# Designing a minibinder against a nicotinamidase-related amidase

The target was a nicotinamidase-related amidase from Pseudobutyrivibrio.

Target sequence: MKILLVIDVQQRYLKNYKPDLVERVNNRIAEAIKKDIPVVYVRNTGRSGNDDNFDLAESLLIESDCVFKKRLPSAFSNADFEPFLNKMNVDTINVVGVDGRCCVSRTVMDALDRGYGVHLLMDAIEAHNDKFYYTELKTMEQNGAVAHMKLEKM

Starting binder sequence: MTKEEKKAAKKILDAMESNISLYFMIEKEIGAEITLESVQEFVEENPDYKKYTTKELIPMFIEWMKRKNQ

The predicted pose of the binder on its target:
């Protein structure tokens, strides 16, 4: 089974990325819905105990209540995440979100280490600087992730 | 702690948490999780905090945390 994993597309982070980030992520969510691919969300939590400032982006399409919270970069740091993937018989993870140099790369590397197929939907992934393309992306591809450029289908 | 000190601590924490890559890089450098309580302690121990911008206070906090963990 395939999923679309939406990483850290949270309202508070949008100012650090291009203004059309959520639109590009929503295009991939809409494609997933059309193809009956489950959409799963992950987001960071705050350290002050006030989680309200860490909501998913207001304009983000919310197509499921499958939202995993984390305090560390990788989605696999949430102890419920991998059991959920196993229960759904997931073997392939399509990835969108931020940051390519942080939570995206750490989640992807953990998924690859666990034997998941990983597809990076590059039109809907952003990083805080272009070193991403020469460092983390290279490492993910060398370890088996498949990068899909713009106009490629899921 | 005064009301102003609590507000300053929250402002410093919020600034660090507003950038995903910065926040997790800071925790890795410190070797510990950042808590609101740790930022509050920093502000209490540095009464001159009002002389500095939030951008200036972040590296001071990092160095303070590193010394505390020695």
């Amino acid at each position: 089974m395939k999923i679309l994993l939406v990483i850290d597309v949270q309202q508070r982070y949008l100012k650090n990325y291009k203004p059309d980030l959520v639109e590009r992520v929503n295009n991939r969510i809409a494609e997933a819905i059309k193809k009956d691919i489950p959409v799963v969300y992950v987001r960071n939590t705050g350290r002050s105990g006030n989680d309200d400032n860490f909501d998913l982006a207001e304009s983000l399409l919310i197509e499921s209540d499958c939202v995993f919270k984390k305090r560390l970069p990788s989605a696999f740091s949430n102890a419920d995440f991998e059991p959920f993937l196993n229960k759904m018989n997931v073997d392939t993870i399509n990835v969108v979100g931020v940051d390519g140099r942080c939570c995206v790369s750490r989640t992807v590397m953990d998924a690859l280490d666990r034997g998941y197929g990983v597809h990076l939907l590059m039109d809907a992934i952003e990083a805080h600087n272009d070193k991403f393309y020469y460092t983390e992306l290279k490492t993910m591809e060398q370890n088996g992730a498949v990068a899909h450029m713009k106009l490629e289908k899921m | 702690m005064t009301k102003e000190e609590k507000k300053a601590a929250k402002k410093i924490l919020d600034a660090m948490e507003s950038n995903i890559s910065l926040y997790f890089m800071i925790e890795k450098e410190i070797g510990a999780e950042i808590t609101l309580e740790s930022v509050q302690e920093f502000v209490e121990e540095n009464p001159d905090y009002k002389k500095y911008t939030t951008k200036e206070l972040i590296p001071m906090f990092i160095e303070w945390m590193k010394r505390k963990n020695q």

Nothing was measured in the laboratory: all structures and effects on binding were predicted by a model.

## Helix 1, the loops and the start of helix 2

In round 1, binding under the binder mutations p.Glu17Asn and p.Asn46Leu was predicted to be severely impaired relative to the starting baseline. Glu17, in helix 1, had hydrogen-bonded to the backbone of target Arg47 and rested against that residue and Phe54. The binder's loop residue Asn46 had no stable contact. The variant could not be placed reliably, leaving the cause unclear.

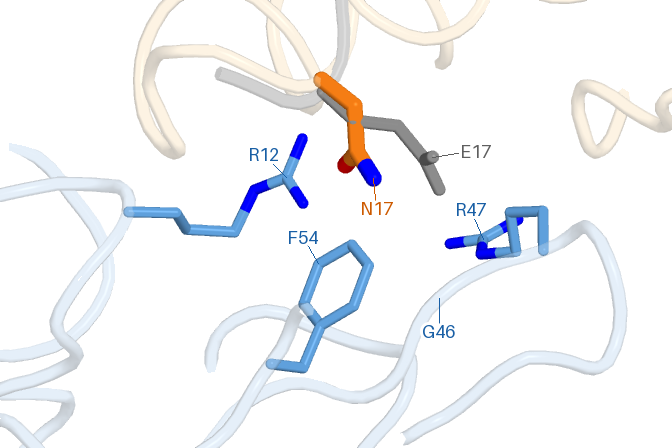
The p.Glu17Asn variant overlaid on the baseline pose near target Arg47 and Phe54, with the old side chain gray, the new one orange and target residues blue. In every panel, a dashed line is a polar contact in that particular model; the text follows the consensus of the predictions, so the two can differ.

When round 2 introduced p.Glu17Asn with p.Ala32Val, modelled binding was greatly weakened. Ala32 lay in a binder loop without lasting target contact, and again no dependable pose emerged. The shared mutation was a natural suspect, but it had not been tested alone.

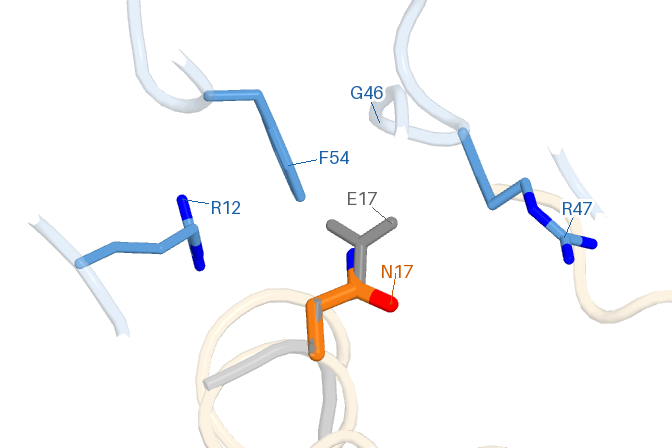
The p.Glu17Asn mutation, overlaid on the baseline pose beside target Gly46, Arg47 and Phe54.

With p.Asn19Ala and p.Glu33Met introduced in round 3, predicted affinity fell steeply, and the binder's placement became uncertain. Of these loop residues, Asn19 had only grazed target Asn16, whereas Glu33 had formed salt bridges with target Arg47 and Arg71. Methionine cannot form such bridges, though either mutation could have been responsible.

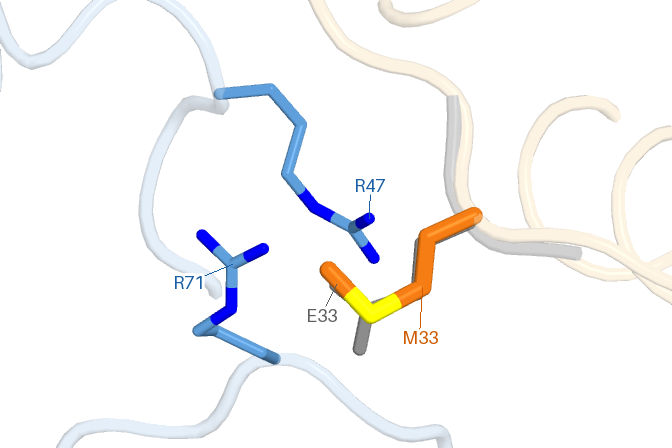
The p.Glu33Met mutation, overlaid on the baseline pose beside target Arg47 and Arg71.

In round 4, binding under p.Asn19Glu and p.Ile20Lys was predicted to be strongly impaired, with no trustworthy pose. Ile20, at the start of helix 2, had nestled against target Tyr13, Val98 and Cys102. Burying a charge among these largely nonpolar neighbors may have been costly.

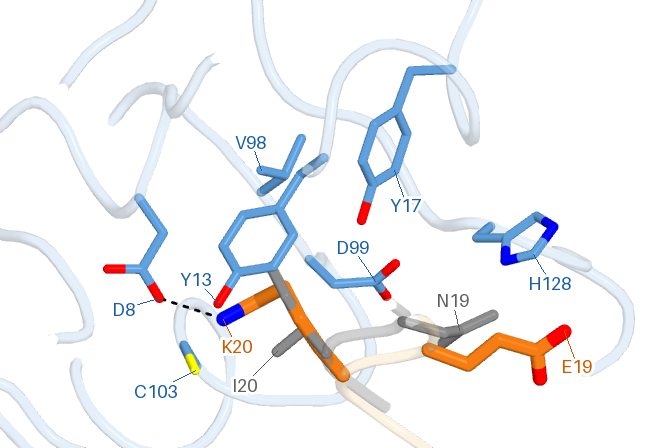
The p.Asn19Glu and p.Ile20Lys mutations near target Tyr13, Val98 and Asp99.

When p.Ser18Trp and p.Tyr23Asp entered the baseline in round 5, computed binding was weakened. Ser18, ending helix 1, had made a backbone hydrogen bond to target Asn16, and Tyr23, in helix 2, had lain against target Arg47. The pose was unresolved, so tryptophan's bulk and the loss of tyrosine's packing surface both remained possible causes.

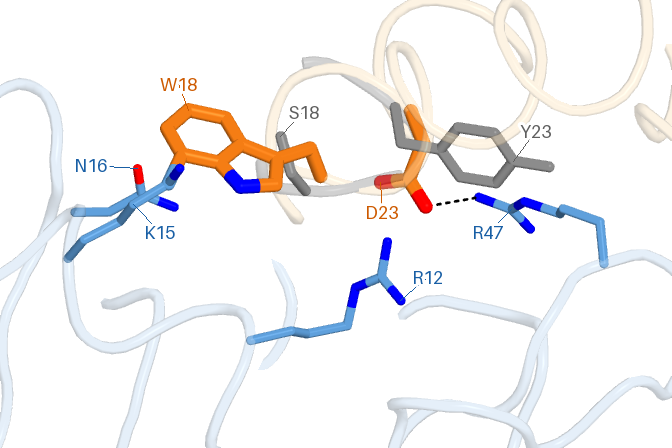
The p.Ser18Trp and p.Tyr23Asp mutations with target Arg12, Lys15, Asn16 and Arg47.

With p.Leu13Pro and p.Glu33Thr in round 6, predicted affinity dropped sharply and no convincing complex formed. Leu13 had merely brushed target Ser48, but proline within helix 1 could have disrupted its backbone hydrogen bonds. Threonine also removed the charge that had paired with target Arg47 and Arg71.

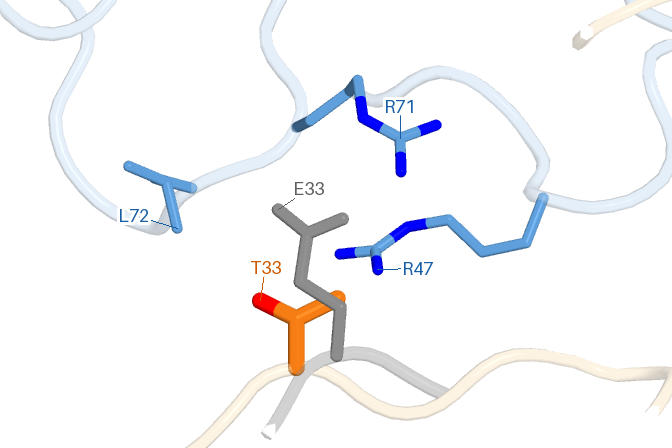
The p.Glu33Thr mutation, overlaid on the baseline pose near target Arg47, Arg71 and Leu72.

## Helix 2 and the target's Arg47 loop

In round 7, binding under p.Tyr23Leu and p.Lys28Glu was predicted to improve, and this variant became the baseline. Leu23 leaned on target Arg47 as tyrosine had. Position 28, also in helix 2, had no consistent contact before or after, and binder Ile20 lost touch with target Cys102. These contacts did not explain the gain.

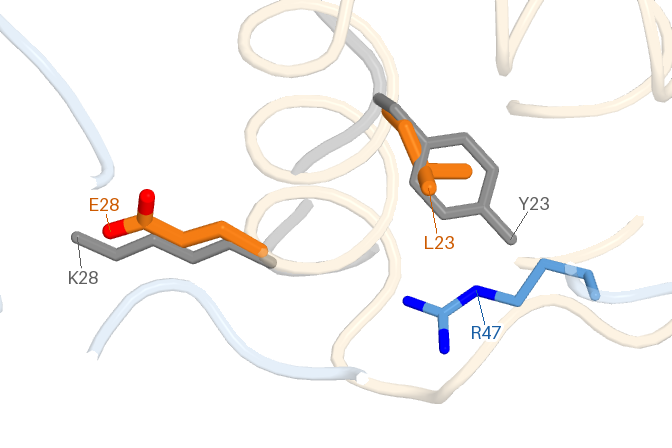
The p.Tyr23Leu and p.Lys28Glu mutations with target Arg47.

When round 8 added p.Glu17Met and p.Leu23Lys, modelled binding was much weakened, and the pose became unreliable. Glu17 had been hydrogen-bonding to target Arg12 through its own backbone, as well as to the backbone of target Arg47. Methionine lacks a comparable polar tip, while Lys23 may have been repelled by Arg47.

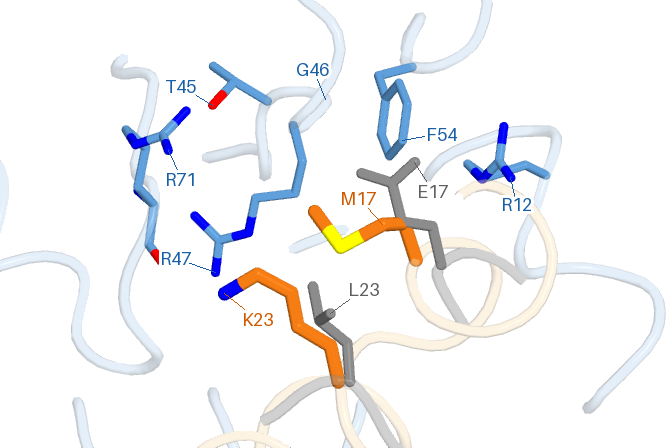
The p.Glu17Met and p.Leu23Lys mutations, overlaid on the baseline pose near target Arg12, Arg47 and Phe54.

With p.Ile20His and p.Glu33Gln in round 9, predicted affinity held about steady, so the baseline stayed. Ile20 had touched only target Tyr13. His20 also reached target Asp8, Tyr17, Val98, Asp99, Cys102 and Cys103, hydrogen-bonding to Asp8 and the backbones of Val98 and Asp99. Neutral Gln33 lost both salt bridges and only skimmed target Arg47 and Leu72. Gains and losses may have cancelled.

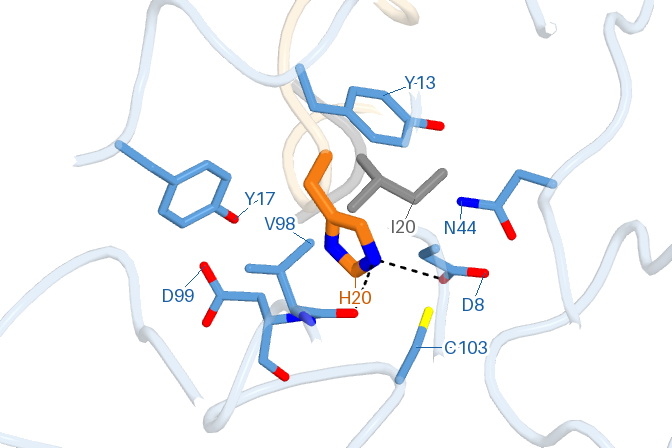
The p.Ile20His mutation among target Asp8, Tyr13, Tyr17, Val98 and Asp99.

In round 10, binding under p.Leu23Tyr and p.Glu27Asp was predicted to be impaired. The restored tyrosine kept its packing against target Arg47 and added a hydrogen bond to it, while the shorter Asp27 retained helix 2's salt bridge to that arginine. The contacts offered no explanation, although the result agreed with round 7 in favoring the design carrying Leu23.

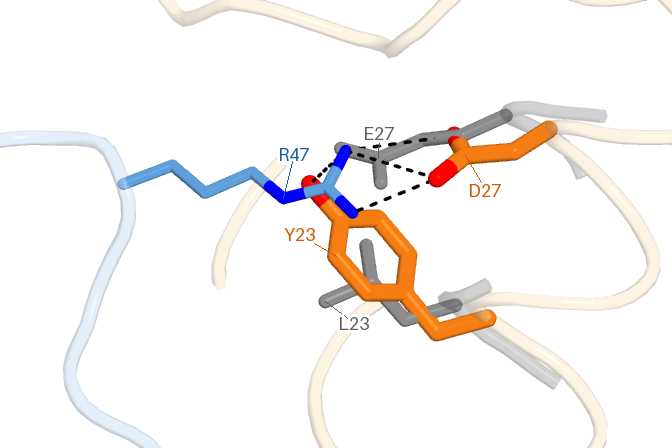
The p.Leu23Tyr and p.Glu27Asp mutations beside target Arg47.

When p.Glu17Arg and p.Glu27Leu were introduced in round 11, computed binding was greatly weakened, with no credible pose. Both glutamates had engaged target Arg47. Removing two negative charges and adding a positive one plausibly made that neighborhood repulsive.

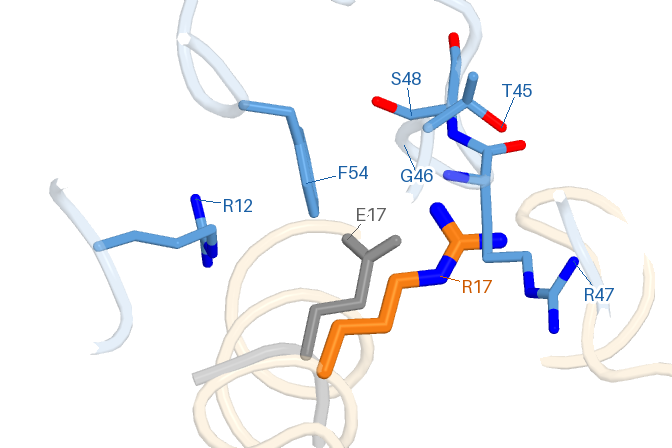
The p.Glu17Arg mutation, overlaid on the baseline pose near target Arg12, Arg47 and Phe54.

## The pocket around binder position 24

With p.Phe24Leu and p.Leu36Phe in round 12, predicted affinity fell heavily and the binder could not be positioned with confidence. Phe24, in helix 2, had occupied a pocket lined by target Asn44, Arg71, Leu72, Pro73, Cys102 and Cys103. Leucine may have underfilled it, although enlarging Leu36, which met target Ser48 from helix 3, could also have contributed.

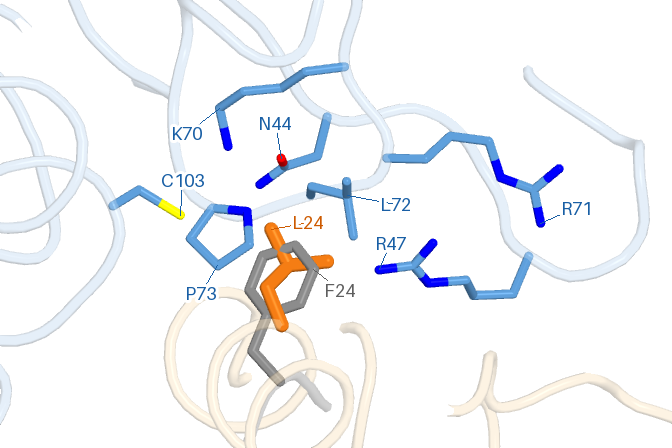
The p.Phe24Leu mutation among target Asn44, Arg71, Leu72, Pro73 and Cys103.

In round 13, binding under p.Ile20Ser and p.Phe24Met was predicted to be impaired. Ser20 stayed against target Tyr13 and gained hydrogen bonds to target Tyr17 and, through its backbone, Asn44. Met24 remained in the pocket but missed both cysteines, suggesting a poorer fit than the ring. Binder Glu33 also lost its bridge to target Arg47, and Leu36 left target Ser48.

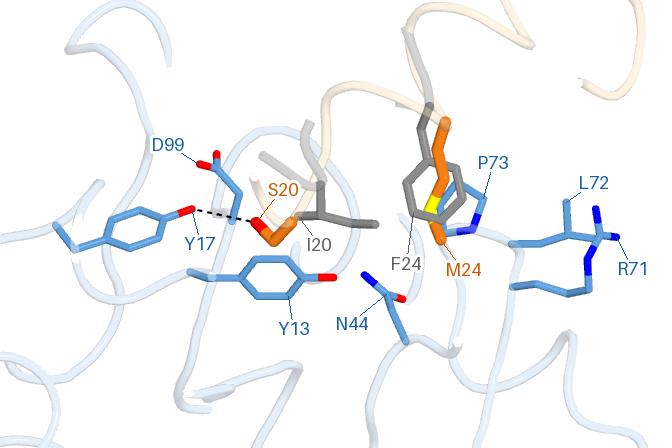
The p.Ile20Ser and p.Phe24Met mutations with target Tyr13, Tyr17, Asn44, Leu72 and Pro73.

## The junction of helices 1 and 2 and its neighbors

When round 14 brought in p.Ser18Asp and p.Ile20Pro, modelled binding was improved, and both were carried forward. Asp18 kept the backbone hydrogen bond to target Asn16 and added salt bridges to target Arg12 and Lys15, a good charge match for that basic helix. Pro20 preserved the contact with target Tyr13. Proline is often comfortable at a helix's start and may have stiffened the junction, but neither mutation was tested separately.

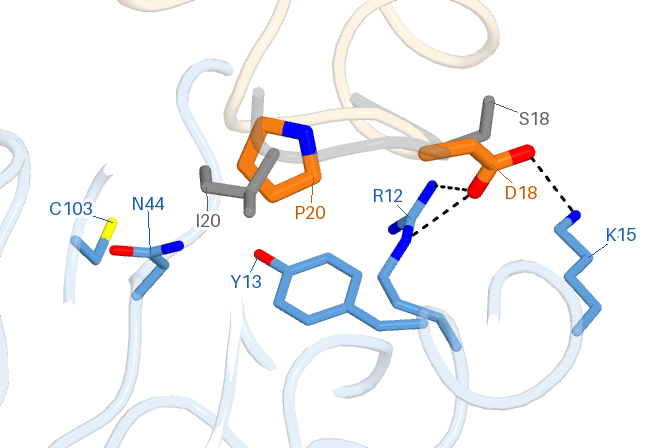
The p.Ser18Asp and p.Ile20Pro mutations beside target Arg12, Tyr13 and Lys15.

With p.Glu17Asn and p.Ile26Ser in round 15, predicted affinity rose, giving a new baseline. Asn17 lost glutamate's contact with target Gly46 but retained the hydrogen bond to the Arg47 backbone and the packing against Arg47 and Phe54. Position 26, in helix 2, stayed clear of the target, while binder Glu33 gained packing against Arg47. The source of the gain was not obvious. Since Asn17 had also appeared in rounds 1 and 2, those losses probably reflected its partner mutations or the earlier background.

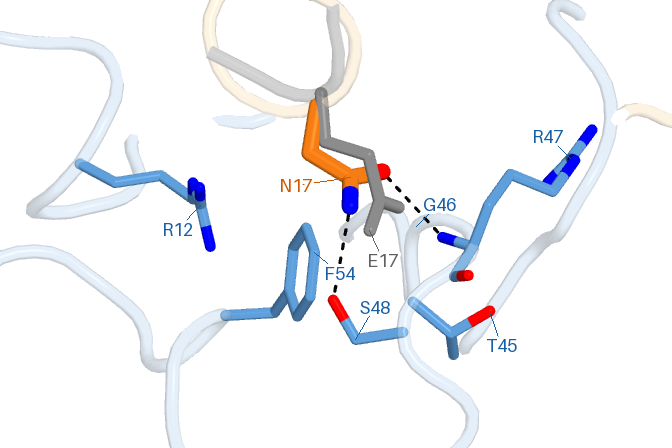
The p.Glu17Asn mutation near target Gly46, Arg47 and Phe54.

In round 16, binding under p.Leu23Met and p.Glu27Trp was predicted to be severely impaired, with no reliable placement. Both original residues had contacted target Arg47. As in round 11, a hydrophobic replacement removed the charge at position 27, pointing to the value of that salt bridge without isolating it.

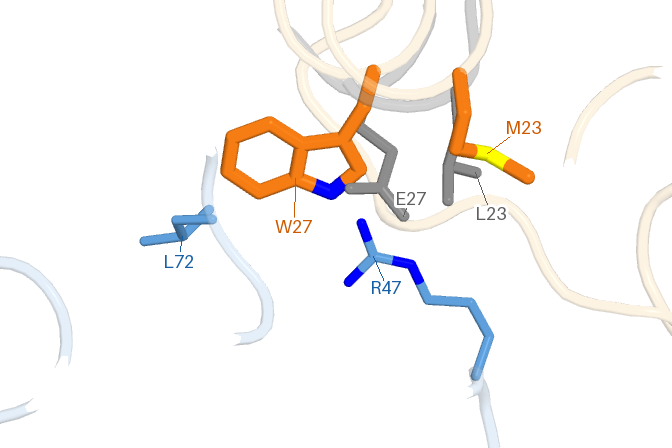
The p.Leu23Met and p.Glu27Trp mutations near target Arg47 and Leu72.

When p.Asn17Ala and p.Phe24Met were introduced in round 17, computed binding was greatly weakened. Ala17 lost the hydrogen bond to target Arg47 and only grazed target Arg12, Tyr13 and Phe54. Met24 again missed the pocket's cysteines. Binder Leu13 moved from target Arg47 to Asn50, suggesting that helix 1 had shifted without its anchor.

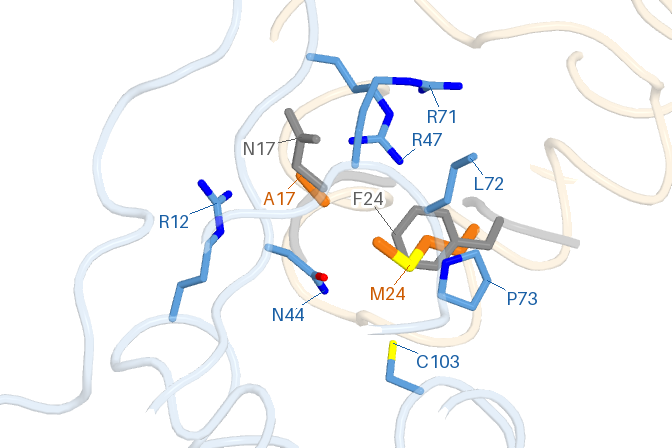
The p.Asn17Ala and p.Phe24Met mutations with target Arg12, Arg47, Arg71, Leu72 and Pro73.

## What the target wanted

The best design came from round 15 and carried p.Glu17Asn, p.Ser18Asp, p.Ile20Pro, p.Tyr23Leu, p.Ile26Ser and p.Lys28Glu. It was predicted to bind far better than the starting design, with a confidently modelled interface.

Final binder sequence: MTKEEKKAAKKILDAMNDNPSLLFMSEEEIGAEITLESVQEFVEENPDYKKYTTKELIPMFIEWMKRKNQ

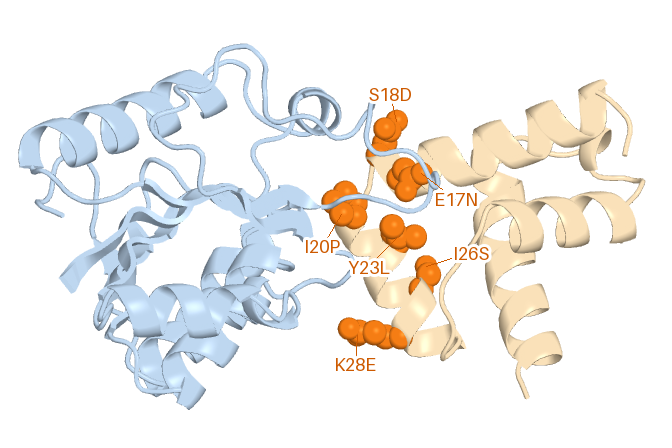
The final complex, with the target pale blue, the binder pale orange and side chains differing from the start as orange spheres.

The predictions favored phenylalanine at binder position 24, filling the pocket formed by target Asn44, Arg71, Leu72, Pro73, Cys102 and Cys103. They also favored surrounding target Arg47 with the binder's Leu13 and Leu23 for packing, Glu27 and Glu33 for charge, and a polar residue such as Asn17 to hydrogen-bond to its backbone.

Acidic side chains suited the other basic sites: binder Asp18 paired with target Arg12 and Lys15, Glu33 also with target Arg71, and Glu28, in the final model, with target Arg106. Binder Pro20 rested against target Tyr13, and Ser21 against target Cys102. Histidine also appeared tolerable at position 20.

The predictions disfavored designs with positive charge at binder positions 17, 20 or 23, hydrophobic replacements at 17, 27 or 33, leucine or methionine at 24, or proline within helix 1. Because every round changed two residues, these preferences remained inferences from pairs of mutations.